The target is a DUF1573 domain-containing protein from Mucilaginibacter terrenus.

Target sequence: MKLIICLLLFSMCSCGVQNTPILLYRSKGIPLIVTKQKISLKQGCHVDIVLKNTGLSALRKVFVDVNYYDASGYYIITTRSNIIDCLKPGQIASFATSAIISDTEPISKALVIPGLM

Starting nanobody, numbered sequentially along the chain: EVQLVESGGGLVRAGGSLRLSCAASLRTSPDTTYSMGWFRQDPGKEREFVAAINMYRGITSYPDSVKGRFTISKDNARNAVYLQMNNLKPEDTAVYYCAVFLHRRGSDEPDQYWGQGTQVTVSS

This is the structural model for those sequences.
């Protein structure tokens, strides 16, 4: 159901034109929620995401990995954001990373996964 | 299982150049794809992203700190990547790790494999 909804939204948003990739987030059990997100295609595929620590403990060495996929679901590349040394309960932080897109290799989905070092 | 061998590290003066190499021993299949990349780490600090390349399509990524100075390239016959590092600065001093991100069709995310690292030292 969730994948079908994402696929339908992608099709509606890019009917006849493949412009904006879908940005997805999966916390993997880390108590970080998305408060803002943006994906842009100027000079490549650039991902900006803002996360909040909703846990009771500080999180150390916080980053996100972004996994990029094409329209067929084919995996392309993984990139890693800046690293935040300490994110206390209730604090927010910004994360960014990008992939250089060739004109013939469009990205249609970016999956953001937080990690702790 | 994937094994990685890095080479090409060493001591160089600021403004100089080095070329790192990393070869992967891996078996691909029609249902897998992979990318390779370089990360670096000073003792007591976190591992910083340096460069990545898709091994099939050649899509690349660099952080701003190295963009324009470092270039990643690939050799698919050898399952290898190279990092050309130009205009080196003392802050580029680190252990450089090669990584493979191996994705199987249908999985949510790639598996990660890491090399042992090669030391790069840039003196003033």
């Amino acid at each position: 159901m969730k994948l079908i909804i994402c696929l339908l939204l992608f099709s509606m948003c890019s009917c006849g034109v493949q412009n904006t990739p879908i940005l997805l987030y999966r916390s993997k059990g880390i108590p970080l929620i998305v408060t803002k997100q943006k994906i842009s295609l100027k000079q490549g595929c650039h991902v900006d995401i803002v996360l909040k620590n909703t846990g009771l403990s500080a999180l150390r060495k916080v980053f996100v990995d972004v996994n990029y996929y094409d329209a067929s679901g084919y995996y392309i590349i993984t990139t890693r954001s800046n690293i935040i040394d300490c994110l206390k309960p209730g604090q927010i932080a910004s994360f960014a990373t990008s992939a250089i897109i060739s004109d013939t290799e469009p990205i249609s989905k970016a999956l953001v996964i937080p990690g702790l070092m | 299982e994937v094994q990685l061998v890095e080479s090409g590290g060493g001591l160089v003066r600021a403004g100089g150049s080095l070329r790192l190499s990393c070869a992967a021993s891996l078996r691909t299949s029609p249902d897998t794809t992979y990318s390779m990349g370089w990360f670096r780490q000073d003792p007591g600090k976190e591992r910083e992203f340096v460069a990545a390349i898709n091994m099939y399509r050649g899509i690349t990524s660099y952080p701003d700190s190295v963009k324009g100075r470092f270039t990643i390239s690939k050799d698919n016959a050898r399952n290898a990547v190279y990092l050309q590092m130009n205009n080196l600065k003392p802050e580029d001093t680190a252990v450089y790790y090669c990584a493979v991100f191996l994705h199987r069709r249908g999985s949510d995310e790639p598996d990660q494999y890491w090399g042992q690292g090669t030391q790069v030292t840039v003196s003033s």

All structures and binding outcomes here are computed predictions, and none has been measured.

The first mutant carried I59→K in the nanobody's CDR2, where isoleucine had rested against the target's I76 and E105. It came out far behind the starting design in the prediction, and no reliable binding pose emerged. Although lysine might have paired with E105, losing a hydrophobic contact and bringing a charge beside I76 probably cost more.

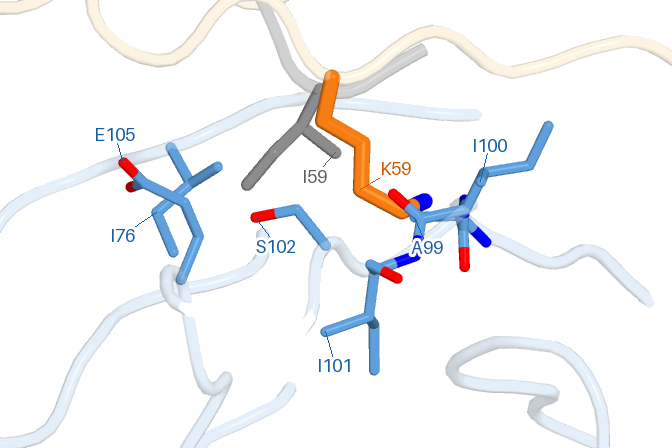
I59→K, laid onto the earlier pose near target I76 and E105, with the old side chain gray, the new one orange and target residues blue. These views use one predicted model apiece and draw its polar contacts as dashes; the discussion ignores those that don't recur across predictions.

T33→M in CDR1 was paired with F101→N in CDR3. T33 had touched the target's Y74, and F101 had lain against its Y75 and T78. The predicted effect was strongly negative, leaving the complex without a dependable model. Removing an aromatic ring from beside Y75 was a plausible cause, but the longer methionine could also have interfered.

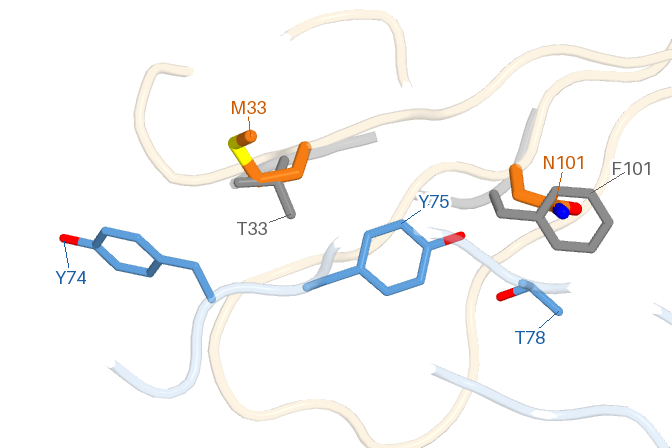
F101→N and T33→M with target Y74, Y75 and T78.

The CDR3 swap Q112→E replaced a glutamine that hydrogen-bonded to the target's D65. Predicted binding was essentially unchanged, and the swap was not kept. The glutamate formed a salt bridge with target R80 but also sat near the like charge of D65, so attraction and repulsion may have cancelled.

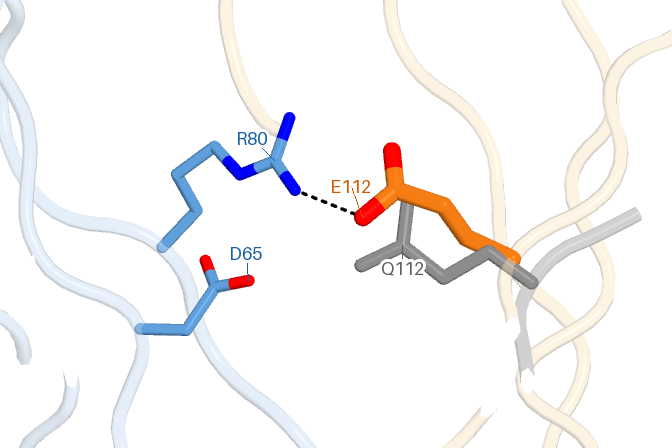
Q112→E with target D65 and R80.

The next mutant combined A52→I in CDR2 with F101→Q, D108→W and P110→Q in CDR3. On the target, A52 had touched I77, F101 had met Y75 and T78, and P110 had met N67 and Y75. D108 had made a salt bridge with target R26 and a backbone hydrogen bond to Y69. The modelled interaction got much weaker, and the pose was uncertain. An ion pair and two rings had gone at once, so no single swap could be blamed.

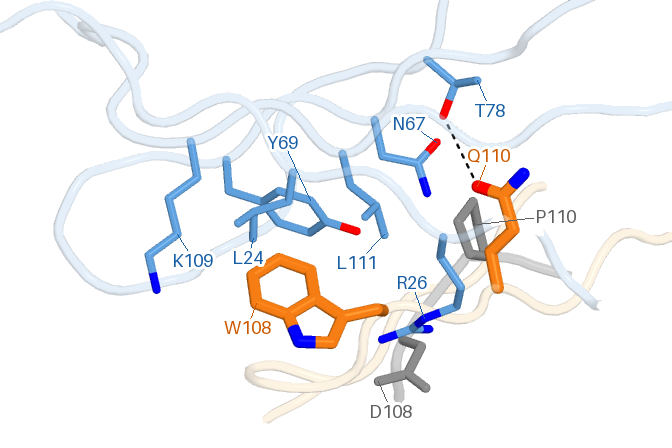
D108→W and P110→Q near target R26, N67, Y69 and T78.

T33→V and I53→L, in CDR1 and CDR2, came with F101→P and H103→R in CDR3. T33 had contacted the target's Y74, I53 had grazed its I77, and F101 and H103 had shared its Y75, also reaching T78 and Y69 respectively. This mutant scored far below the starting design and could not be placed reliably. Taking both aromatic neighbors from Y75 may have been the problem, and proline could also have distorted the loop.

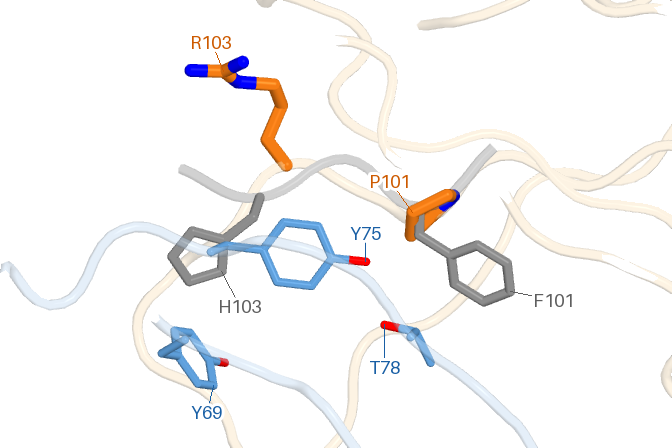
H103→R and F101→P, laid onto the earlier pose beside target Y69, Y75 and T78.

In CDR2, N54→L and Y56→F each removed a polar group. N54 had lain against the target's I76 and hydrogen-bonded to its backbone, while Y56 only brushed its Y74. The pair was predicted to weaken binding and gave no trustworthy pose. Leucine may have fitted poorly so close to the target's main chain, though its effect was not separated from that of phenylalanine.

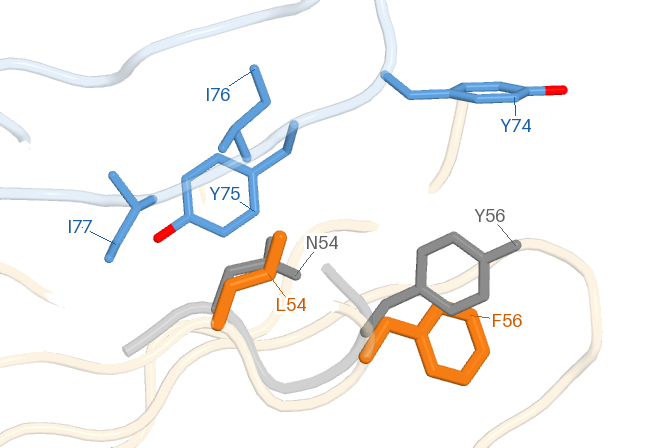
N54→L and Y56→F beside target Y74 through I77.

S35→D changed a CDR1 serine that hydrogen-bonded to the target's Y75 and nestled against both Y75 and I77. The prediction put it far behind, with no settled pose. Aspartate is larger and charged, and this largely nonpolar spot probably offered nothing to repay the loss of its surrounding water.

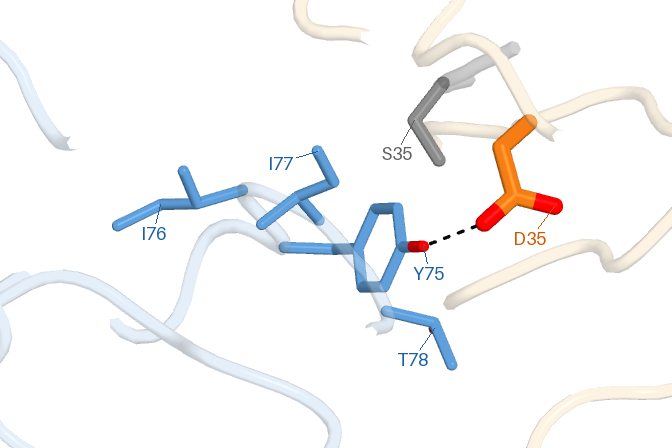
S35→D with target Y75, I76, I77 and T78.

G58→L and S61→T were made together in CDR2. G58 had no lasting contact, while S61 had touched the target's A99 and hydrogen-bonded to the backbone of its S98. The predicted effect was positive, and this mutant became the working design. T61 stayed against A99 and bonded to the backbone of target I100, whereas L58 only skimmed target D103. Threonine keeps the hydroxyl, adds a methyl group and favors an extended backbone, which may have suited this target strand, but neither swap was tested alone.

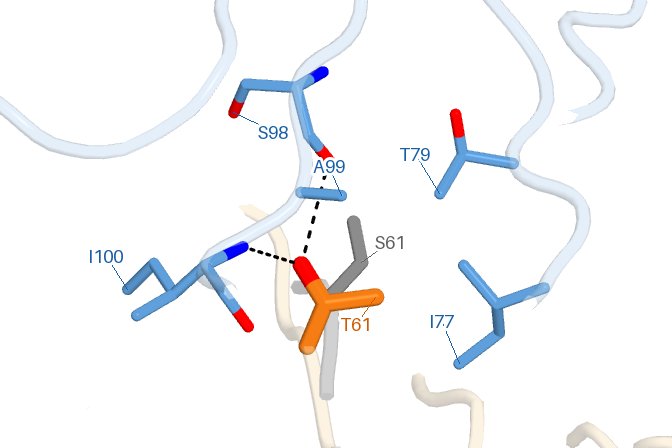
S61→T with target T79, S98, A99 and I100.

Onto that design came R57→W and T60→W in CDR2, with R105→K and D108→E in CDR3. R57 had formed a salt bridge with the target's D70, while T60 and R105 had only grazed its I100 and Y74 respectively. D108 had paired with target R26 and made a backbone bond to Y69. The modelled interaction got much stronger, and all four swaps entered the working design.

W57 gave up the salt bridge and lay against the target's P106. W60 covered target I100 and S102 and joined I100 through a main-chain hydrogen bond. K105 reached target G73 and Y74 and bonded to the backbone of S72, while E108 preserved the links to R26 and Y69. More buried surface and additional backbone bonds could explain the gain, although the credit belonged to the set.

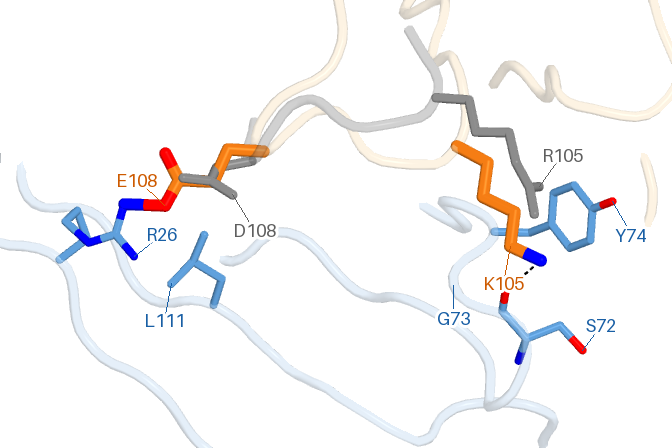
D108→E and R105→K with target R26, S72, G73 and Y74.

A mutant spanning all three CDRs carried S35→T, N54→Y, L58→P and F101→Y. S35 and F101 had contacted the target's Y75, N54 had bonded to its I76, and L58 now shared a main-chain hydrogen bond with its S102. The mutant scored far below the working design, and its placement was unresolved. Added bulk at 35 or 54 may have crowded the interface, and proline lacks the amide hydrogen often needed for backbone pairing.

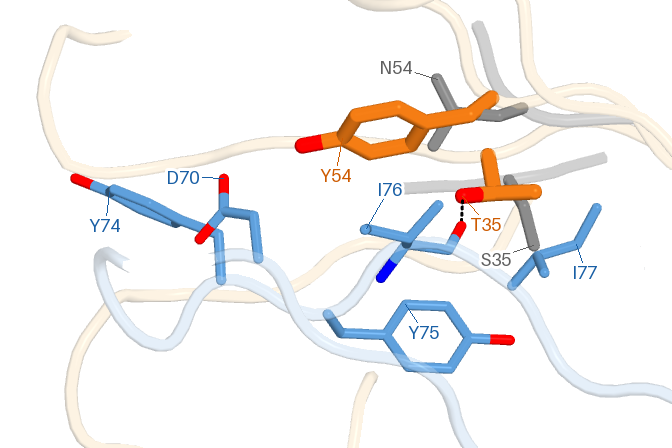
N54→Y and S35→T near target Y74, Y75, I76 and I77.

T32→F and T33→W put two aromatic residues into CDR1. T32 had made only glancing contact with the target's Y74, while T33 lay against it and bonded to the backbone of Y75. These swaps were predicted to weaken binding greatly, and no convincing pose remained. The large rings may have found too little room where threonine had approached the target's main chain.

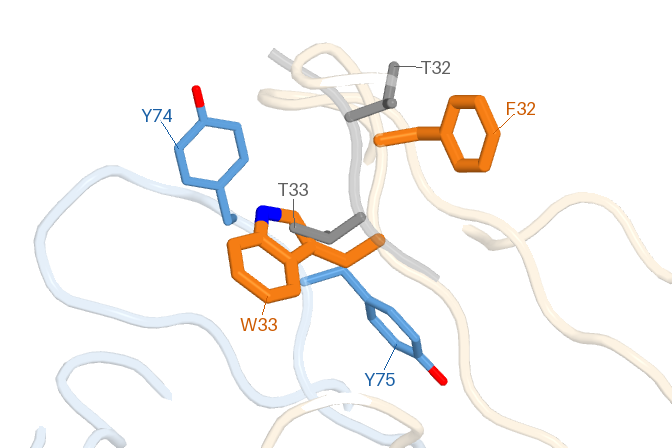
T33→W and T32→F with target Y74 and Y75.

N54→S shortened the CDR2 side chain that touched the target's I76 and bonded to its backbone. It came out ahead in the prediction and joined the working design. Serine kept both interactions, and the nanobody's S35 regained a contact with target I77 that had lapsed earlier. The smaller residue probably let the surfaces settle closer, consistent with the setbacks in mutants bearing leucine or tyrosine here.

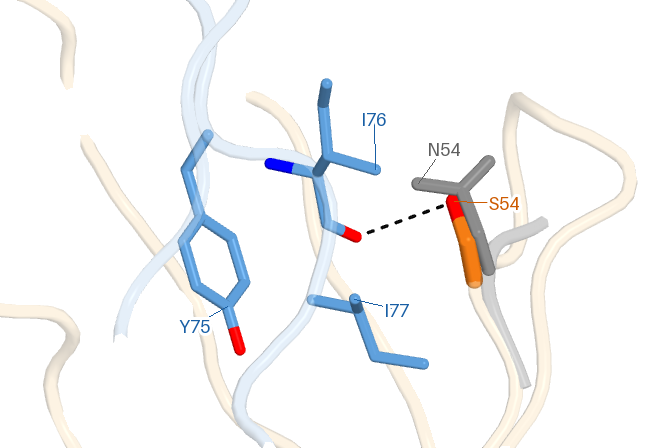
N54→S with target Y75, I76 and I77.

S35→R in CDR1 accompanied I59→N in CDR2. S35 had been in contact with the target's Y75 and I77, and I59 by now rested on its I77 and I101. The predicted effect was strongly negative, with no credible pose. Either a bulky charge at 35 or a polar amide among the target's isoleucines could have been responsible, echoing the earlier single swaps at these positions.

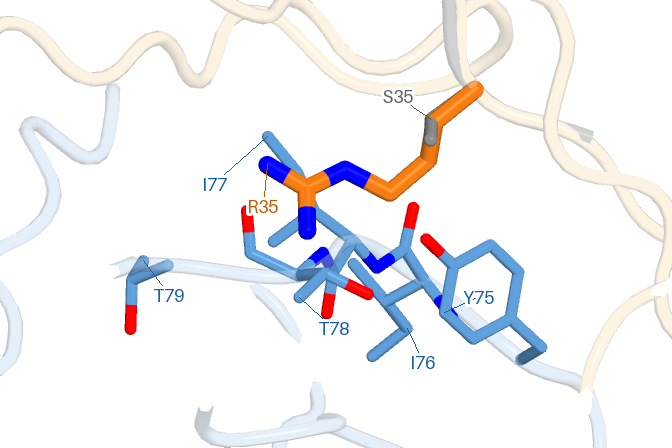
S35→R, laid onto the earlier pose beside target Y75 through T79.

Y34→N and S35→D in CDR1 were combined with S54→D and W60→F in CDR2. Y34 had skimmed the target's Y75, the serines had bonded to its Y75 and I76, and W60 had covered its I100. This mutant fell far behind in the prediction and yielded no reliable complex. Aspartate at 35 had already been damaging alone and may have been sufficient, so little could be concluded about the other swaps.

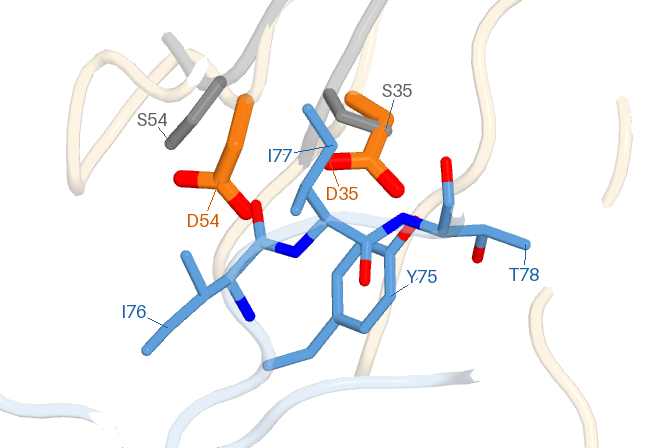
S35→D and S54→D, laid onto the earlier pose near target Y75 through T78.

Another mutant brought together P30→L in CDR1, L58→I and I59→L in CDR2, and F101→Y in CDR3. P30 and L58 had made backbone bonds to the target's Y74 and S102 respectively. I59 had touched target I77 and I101, and F101 had touched Y75 and T78. The modelled interaction got weaker. Yet all those contacts survived, and L59 added target I76 and I107, so the contacts did not explain the decline.

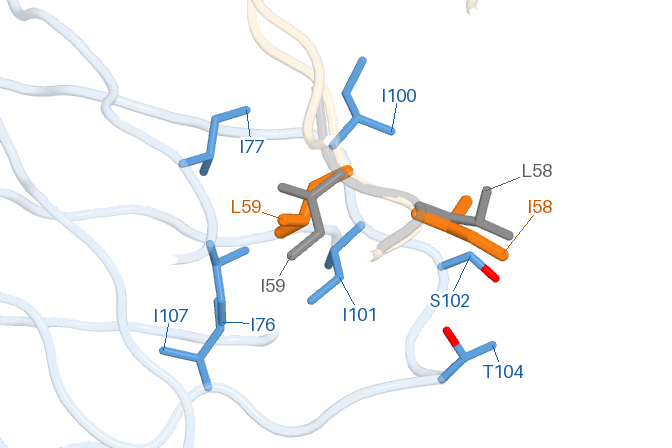
I59→L and L58→I with target I76, I77, I101, S102 and I107.

S35→A and S54→A removed the CDR1 and CDR2 hydroxyls that bonded to the target's Y75 and to the backbone of its I76. The mutant scored about level with the working design and was not adopted. Both hydrogen bonds disappeared, but A35 still fitted against Y75 and I77, and A54 against I76 and I77. Small size therefore seemed to matter more than hydrogen bonding at these positions.

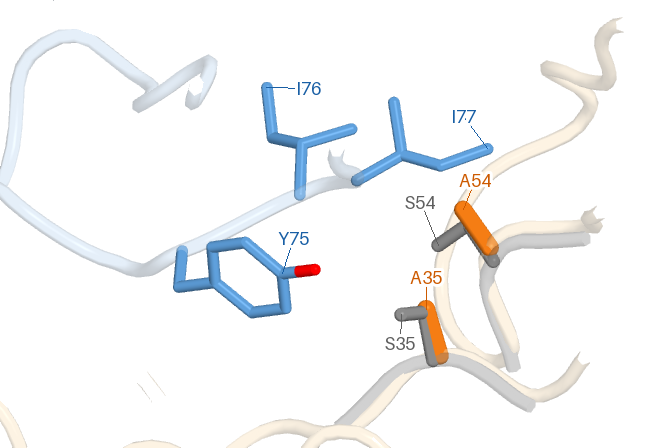
S35→A and S54→A with target Y75, I76 and I77.

P30→I, A52→Q, I59→F and P110→L altered all three CDRs. P30 had made a backbone bond to the target's Y74, A52 and I59 had shared its I77, I59 had also met its I101, and P110 had touched its Y75. The combination was predicted to weaken binding. Q52 bonded to target Y75 and the backbone of T78, and F59 reached further, to target C45, Y68 and I107 among others. Meanwhile, the nanobody's E108 traded its backbone bond to target Y69 for one to R26, and its E109 lost target I113. The extra bulk may have shifted CDR3, offsetting the broader contact.

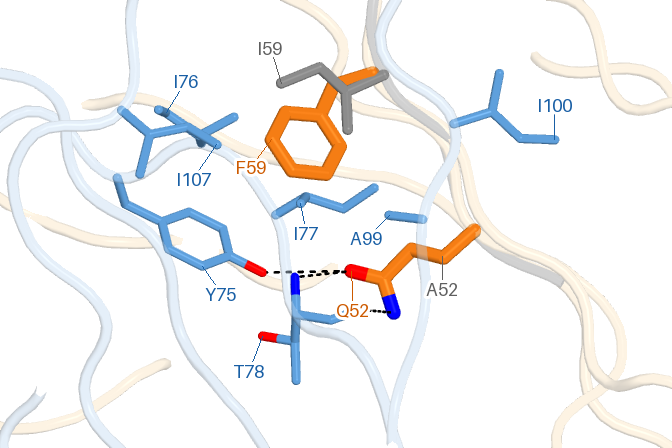
I59→F and A52→Q among target Y75, I77, T78 and I107.

L58→G and W60→T restored two original CDR2 residues. L58 and W60 had lain against the target's S102 and I100 respectively, each with a main-chain hydrogen bond. The prediction showed no appreciable difference, and the working design stayed as it was. G58 lost contact, but T60 bonded to S102 through both backbone and side chain, and framework E46 formed a salt bridge with target K61. These alternatives may have compensated, suggesting that neither large side chain was essential to the earlier gains.

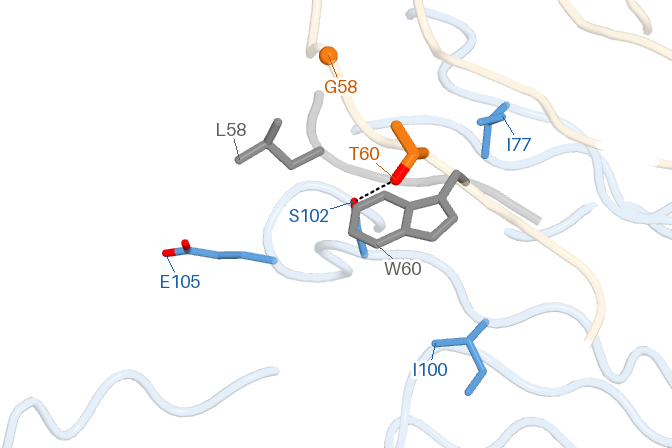
W60→T and L58→G near target I100 and S102.

The best design overall carried N54→S, R57→W, G58→L, T60→W, S61→T, R105→K and D108→E. It scored far above the starting nanobody, and its interface was predicted with confidence.

Final sequence: EVQLVESGGGLVRAGGSLRLSCAASLRTSPDTTYSMGWFRQDPGKEREFVAAISMYWLIWTYPDSVKGRFTISKDNARNAVYLQMNNLKPEDTAVYYCAVFLHRKGSEEPDQYWGQGTQVTVSS

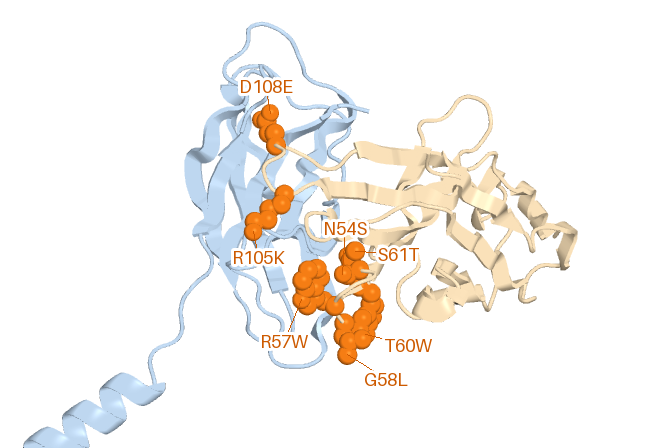
The final complex, with the target pale blue, the nanobody pale orange and the side chains changed from the start as orange spheres.

The predictions favored a binder that fitted closely around the target's Y74 through T78. That meant small, uncharged residues, serine or alanine, at nanobody positions 35 and 54, and a hydrophobic isoleucine at 59 against target I77 and I101. T33, A52, F101 and H103 completed this patch. Mutants replacing them all scored lower, although each carried other swaps too.

Beside that patch, the favored designs ran CDR2 along the target's S98 through S102, using backbone hydrogen bonds and threonine at 61, with some freedom at 58 and 60. They also placed W57 on target P106, K105 by the backbone of target S72, and acidic residues at 108 and 109 near target R26 and K28. The predictions argued most clearly against aspartate at 35 and lysine at 59, and more tentatively against bulk at 33, 35, 52 or 54 and loss of the ring at 101. Extra contacts alone did not ensure stronger predicted binding.